Researcher: The target is a thioredoxin family protein from Enterococcus faecalis, with this sequence: MNTFTETNLDTALANTEQPKIIYFSKEGCPDCDKMNQFLTENETMLTYPVQKIELTKEKNQTKLIQLLSQHNIKTVPSFLLIKNQKRQKVELKKTKNSIQFLRLNQD

The starting design is an 80-residue minibinder: MSAEEIYKKLMKKYRKGLKSEKGIKKLVKALKKLSLEEAEELLAYMQRLEKEGKYKGDFSYQAVYLLLHNVVEEKRKAAQ

A model of the two together, with the target as the first chain:
Amino acid sequence: MNTFTETNLDTALANTEQPKIIYFSKEGCPDCDKMNQFLTENETMLTYPVQKIELTKEKNQTKLIQLLSQHNIKTVPSFLLIKNQKRQKVELKKTKNSIQFLRLNQD
Amino acid sequence: MSAEEIYKKLMKKYRKGLKSEKGIKKLVKALKKLSLEEAEELLAYMQRLEKEGKYKGDFSYQAVYLLLHNVVEEKRKAAQ
């Protein structure tokens, strides 16, 4: 079962044996508020586990800022796919007739 | 010194170092030297910029915002 959970950066990066999404979110961001609600309401339709990093709560900020810089993550909400030992910035899209909100690497 | 002037001074001095651990730690030390009142005023200023979208997509702004948010929380906790 793929779940939507909040965690810290070290935990998210340590357990990469299965593919997963790291989701970067920030309190006070309206787009993040909408995304949080959408992911919560559609958790059973996730194609990967989604682990949310709340940027303002992260205690290892040096590591966080370096990761964001490395992957050119300048805005939130943003998503990083970890799969096959690779990290890839990805985009989640809504469709008109389907709630398929983690369609990355579905090939 | 206004919050805007503080922000610009921090950027002038620390922007180039924000991709390294050493540079980030130098900025954190500078933020910790602010009084709680100064840090809160700077955070309020940056929150207004967030609402306005002025520095959207600016990595240095994002780095200062996150580091400052943490520093303000630590200062508030110490003041309890």
């Amino acid at each position: 079962m793929n779940t939507f959970t909040e965690t810290n950066l070290d935990t998210a990066l340590a357990n990469t044996e299965q593919p997963k999404i790291i989701y970067f979110s920030k309190e006070g961001c309206p787009d993040c508020d909408k995304m949080n609600q959408f992911l919560t309401e559609n958790e059973t339709m996730l194609t990967y586990p989604v682990q949310k990093i709340e940027l303002t709560k992260e205690k290892n900020q040096t590591k966080l800022i370096q990761l964001l810089s490395q992957h050119n993550i300048k805005t939130v909400p943003s998503f990083l796919l970890i799969k096959n030992q690779k990290r890839q910035k990805v985009e989640l899209k809504k469709t008109k007739n389907s709630i398929q909100f983690l369609r990355l690497n579905q090939d | 010194m206004s919050a805007e002037e503080i922000y610009k001074k921090l950027m002038k001095k620390y922007r180039k170092g924000l991709k390294s651990e050493k540079g980030i730690k130098k900025l954190v030390k500078a933020l910790k030297k602010l009084s709680l009142e100064e840090a809160e005023e700077l955070l309020a200023y940056m929150q207004r910029l967030e609402k306005e979208g002025k520095y959207k997509g600016d990595f240095s702004y994002q780095a200062v915002y996150l580091l400052l948010h943490n520093v303000v929380e630590e200062k508030r906790k110490a003041a309890q």

Where do they meet?

Modeller: Mainly along the binder's fourth helix, which lies against target L55, T56, the helical stretch from Q61 to S69, and loop residues including K26 and I73. Binder E21 and I24 reach in from the second helix, and E50 forms a salt bridge with target K26. All structures and outcomes here are model predictions, untested by experiment.

Researcher: What does Q47->I do to the binder?

Modeller: Predicted affinity is essentially unchanged. Neither side chain at this third-helix position keeps in contact with the target. The starting design remains the parent, the best design so far.

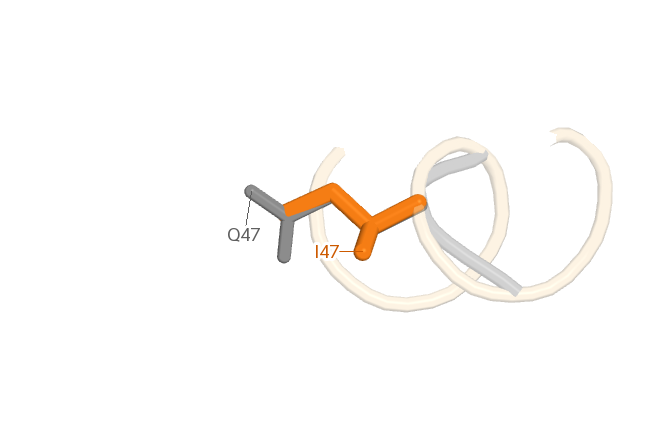
Q47->I, with no target residue near enough to draw; close-ups show old side chains in gray, new ones in orange and target residues in blue. The close-ups each come from a single predicted structure, whose polar contacts are dashed; the discussion ignores those that don't recur across predictions.

Researcher: And Y65->F, in the fourth helix?

Modeller: It scores level with the parent and is not kept. Both rings rest against target K26, suggesting that the tyrosine hydroxyl adds little.

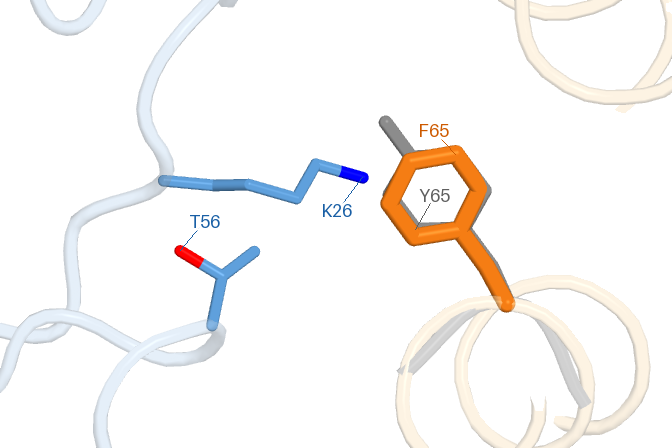
Y65->F beside target K26 and T56.

Researcher: What about K19->R, F59->Q, Y65->R and L66->E together?

Modeller: That mutant is expected to be a much weaker binder, and it has no reliable docked position. In the parent, loop residue K19 grazes target Q66 and S69, F59 covers target I65, L68 and S69, Y65 meets target K26, and L66 meets target L55. Making these hydrophobic contacts polar or charged is plausibly costly, but no single substitution can be blamed.

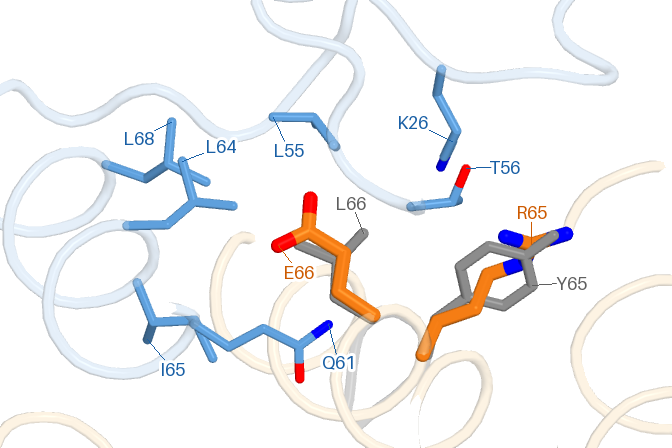
L66->E and Y65->R, laid onto the parent's pose, near target K26, L55 and I65.

Researcher: How does F59->I fare alone?

Modeller: It scores far below the parent. Isoleucine gives up the ring's hold on target I65 and S69 and only brushes L68, I73 and K74. Binder Q62 also trades its hydrogen bond with the target I73 backbone for one with K26. The shorter, branched side chain probably cannot fill the ring's place.

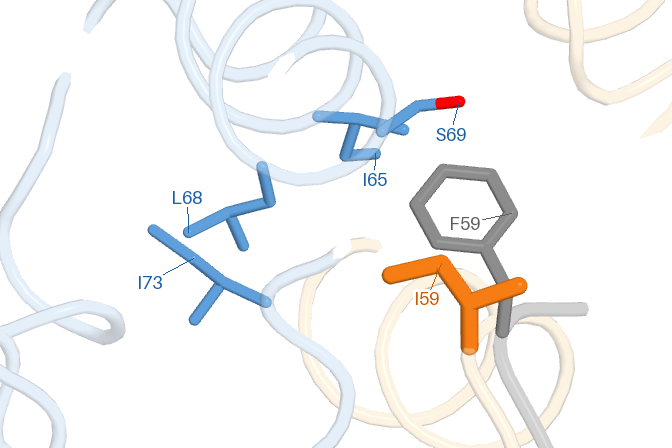
F59->I near target I65, L68, S69 and I73.

Researcher: What happens with L68->T in the binder?

Modeller: Predicted affinity increases, and this mutant becomes the parent. Neither residue at this fourth-helix position steadily touches the target, so the contacts leave the gain unexplained.

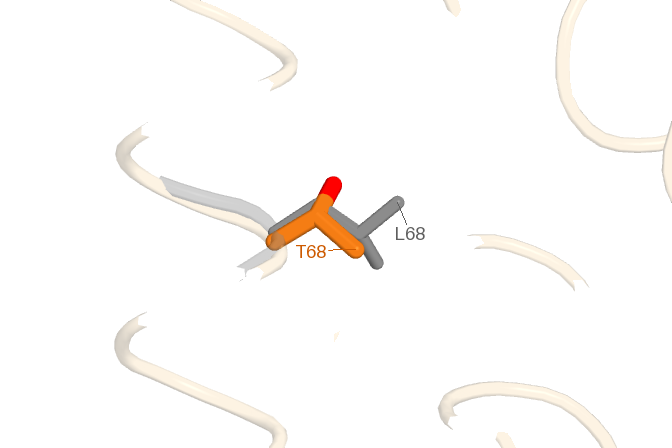
L68->T, with no target residue near enough to draw.

Researcher: And Y14->H, Y65->F, N70->S and E73->K together?

Modeller: The combination outperforms the parent in silico, so all four carry forward. Binder positions 14, in the first helix, and 73, in the fourth, have no lasting target contact before or after. F65 still leans on target K26, while S70 only skims target Q61, where asparagine sat snugly. Nothing there explains the gain or singles out a substitution.

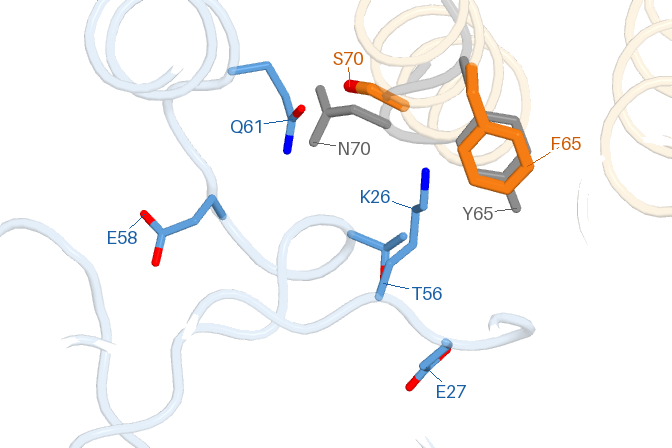
Y65->F and N70->S near target K26, T56 and Q61.

Researcher: What about K19->Q, F59->M, F65->H and S70->K?

Modeller: The modelled interaction gets much weaker. Binder Q19 gains a hydrogen bond to target S69, H65 gains one to target K26, and K70 settles against target Q61. However, M59 keeps only target I65 and L68, and binder Q62 again switches from the I73 backbone to K26. The new bonds apparently do not compensate, though the substitutions' effects cannot be separated.

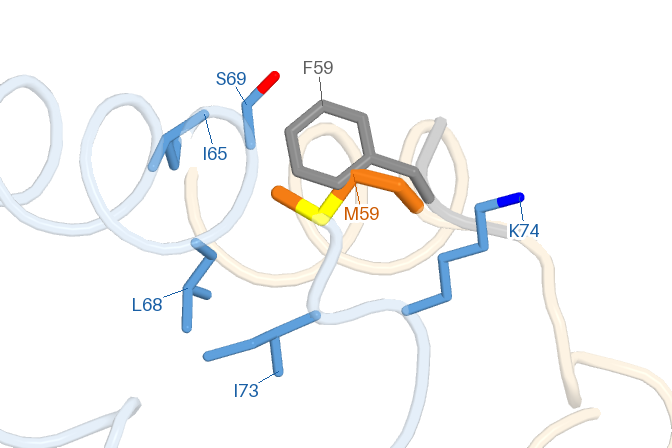
F59->M near target I65, L68, S69 and I73.

Researcher: What does Q62->N do?

Modeller: Predicted affinity decreases sharply. Glutamine bonds from the fourth helix to the target I73 backbone, whereas asparagine bonds to target K26 and the K74 backbone. The amide is the same but the side chain is a carbon shorter, so reach probably matters.

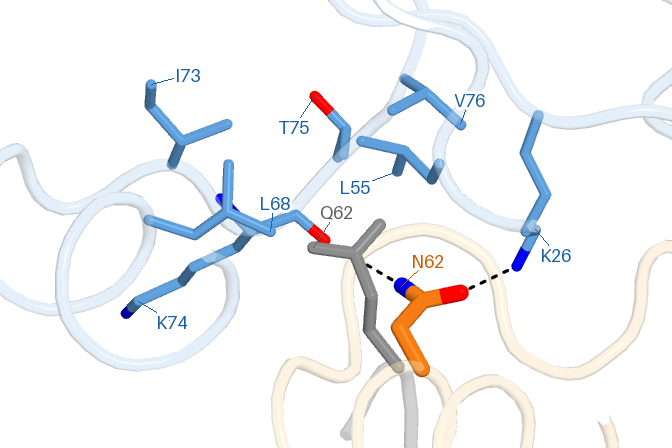
Q62->N near target K26, I73 and K74.

Researcher: And L66->A?

Modeller: It underperforms by a wide margin in silico, with no dependable binding geometry. Leucine sits against target L55, and a methyl group would likely leave that hydrophobic spot unfilled.

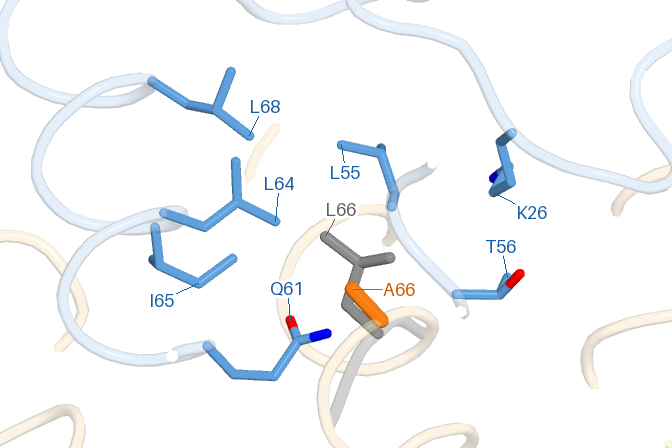
L66->A near target L55, L64, I65 and L68.

Researcher: How about its neighbour, L67->F?

Modeller: This is expected to be a far weaker binder. The parent's leucine touches target I65, and the ring extends to Q61 and T62 as well. But binder I24 loses target T62 and I65, and binder Q62 loses its I73 bond. The ring may be crowding out existing contacts.

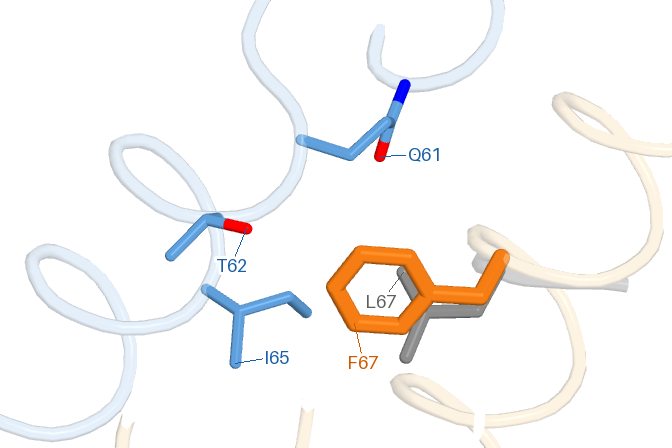
L67->F near target Q61, T62 and I65.

Researcher: What comes of I24->R, D58->K, A63->F and L66->F?

Modeller: The mutant scores far below the parent and cannot be placed reliably on the target. In the parent, I24 meets target T62 and I65, loop residue D58 grazes target K74, A63 nestles against target I65, and L66 against target L55. Added bulk and positive charge could both interfere, but their shares are unknown.

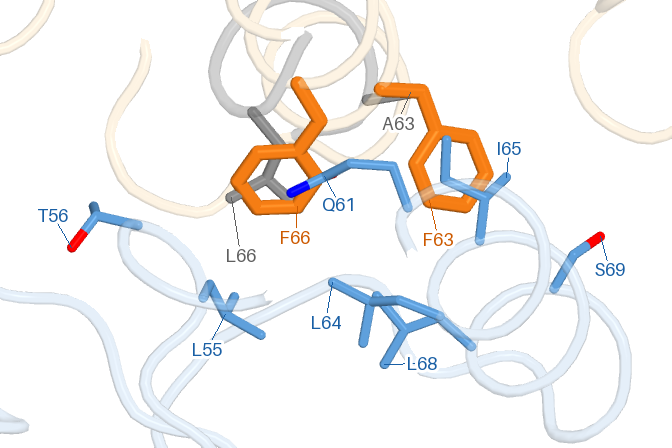
L66->F and A63->F near target L55, I65 and L68.

Researcher: And Q62->W?

Modeller: The modelled interaction weakens greatly. Tryptophan lies against target K26 and makes no bond to the I73 backbone. As with asparagine, losing that bond is a plausible cause.

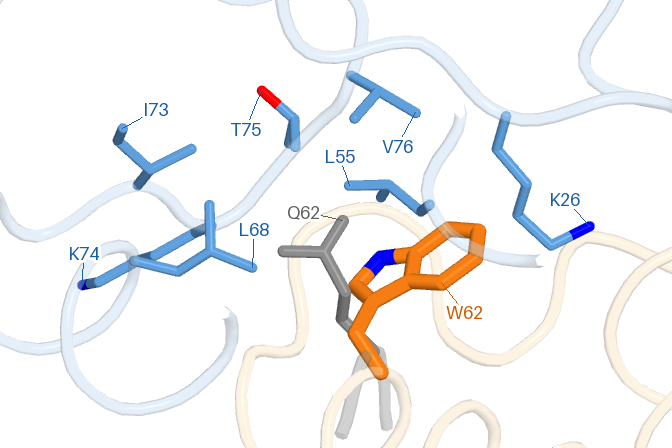
Q62->W near target K26, I73 and K74.

Researcher: What does F59->Q do alone?

Modeller: Predicted affinity decreases. Glutamine leaves target I65, L68 and S69 for K74. Binder Q62 shifts from target I73 to K26, and binder K56 loses a salt bridge that this parent makes with target D31. The aromatic ring again seems to suit this patch, though the contacts do not explain why glutamine costs less than isoleucine did on the starting design.

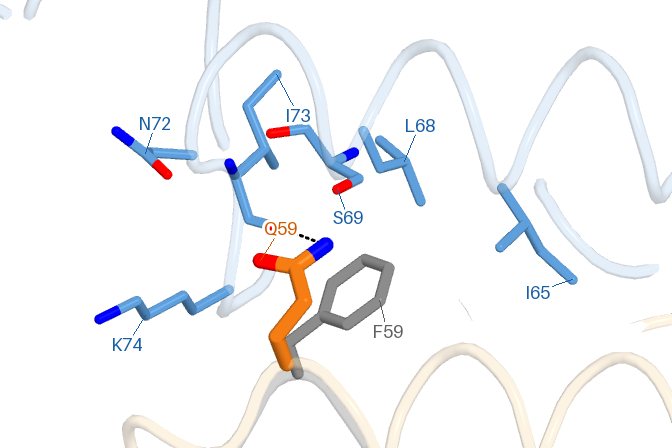
F59->Q near target I65, L68, S69 and K74.

Researcher: What about E21->W, in the second helix?

Modeller: It underperforms the parent in silico. Both side chains touch target T62, so the large ring finds no new partner, and the contacts offer no clear reason for the drop.

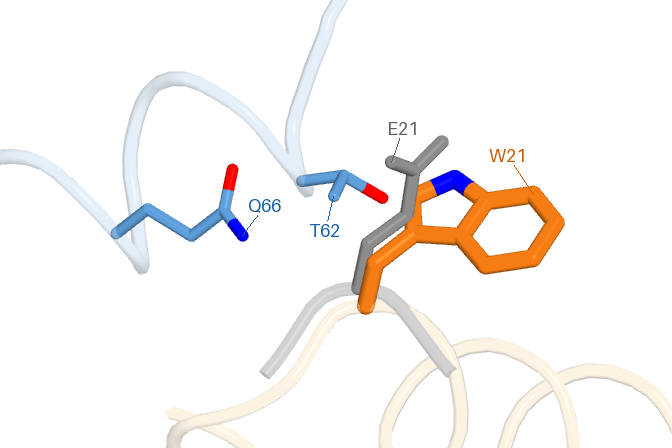
E21->W near target T62 and Q66.

Researcher: And L18->F, in the first helix?

Modeller: It scores far below the parent. The ring presses on target I65, which leucine only grazes. Meanwhile binder F59 loses target I65 and L68, and binder Q62 leaves the I73 backbone for K26 and the K74 backbone. The new ring probably displaces F59.

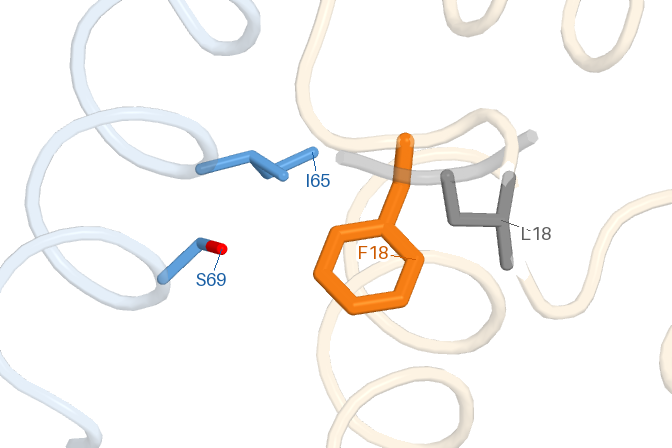
L18->F near target I65 and S69.

Researcher: How does L66->F fare alone?

Modeller: Predicted affinity falls steeply. The ring keeps target L55 and adds L64, I65 and L68. Binder Q62, F65 and L67 pick up target T75, G28 and Q61 respectively, but binder A63 loses target I65. The bulk may shift the helix out of its fit. Taken with alanine, this suggests a spot sized for leucine.

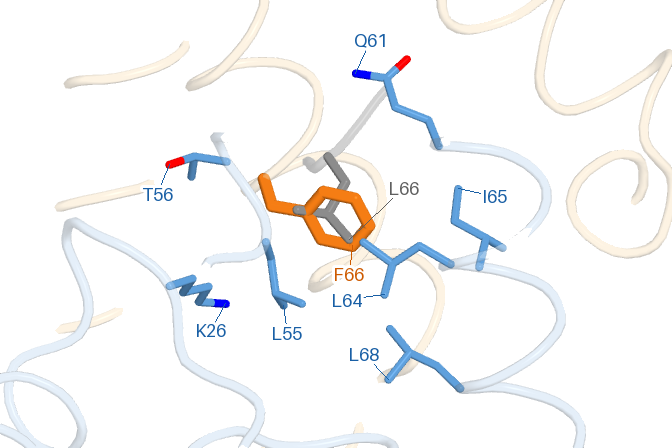
L66->F near target L55, L64, I65 and L68.

Researcher: Which design comes out best overall?

Modeller: The one carrying Y14->H, Y65->F, L68->T, N70->S and E73->K. It scores far above the start, with a confidently predicted interface: MSAEEIYKKLMKKHRKGLKSEKGIKKLVKALKKLSLEEAEELLAYMQRLEKEGKYKGDFSYQAVFLLTHSVVKEKRKAAQ

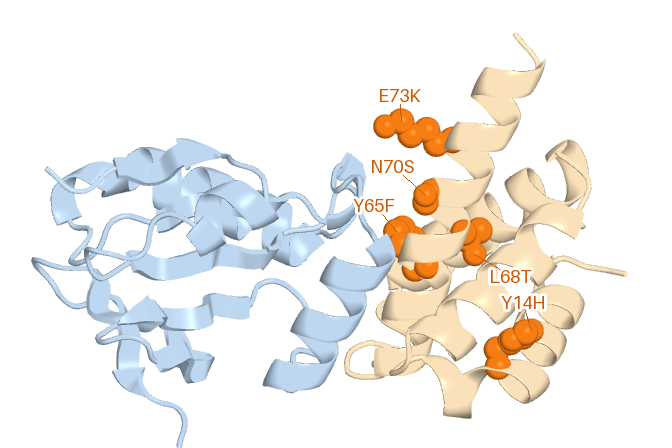
The final complex, with the target pale blue, the binder pale orange and side chains that differ from the start as orange spheres.

Researcher: So what does this target want from a binder?

Modeller: The predictions favor a closely fitted fourth helix: phenylalanine at 59 over target I65, L68 and S69, glutamine at 62 reaching the target I73 backbone, and leucines at 66 and 67 against target L55 and I65. Binder A63 and I24 also meet target I65, and either phenylalanine or tyrosine at 65 suits target K26. Around these, binder E21 touches target T62 and H69 touches target T56, while binder E50 and K56 form salt bridges with target K26 and D31.

They disfavor replacing F59 or Q62, shrinking L66, and adding large rings at binder positions 18, 21, 66 or 67, even where that brings more contact. The predicted gains come from mutants that leave the central residues intact and alter the edge of the interface or positions outside it.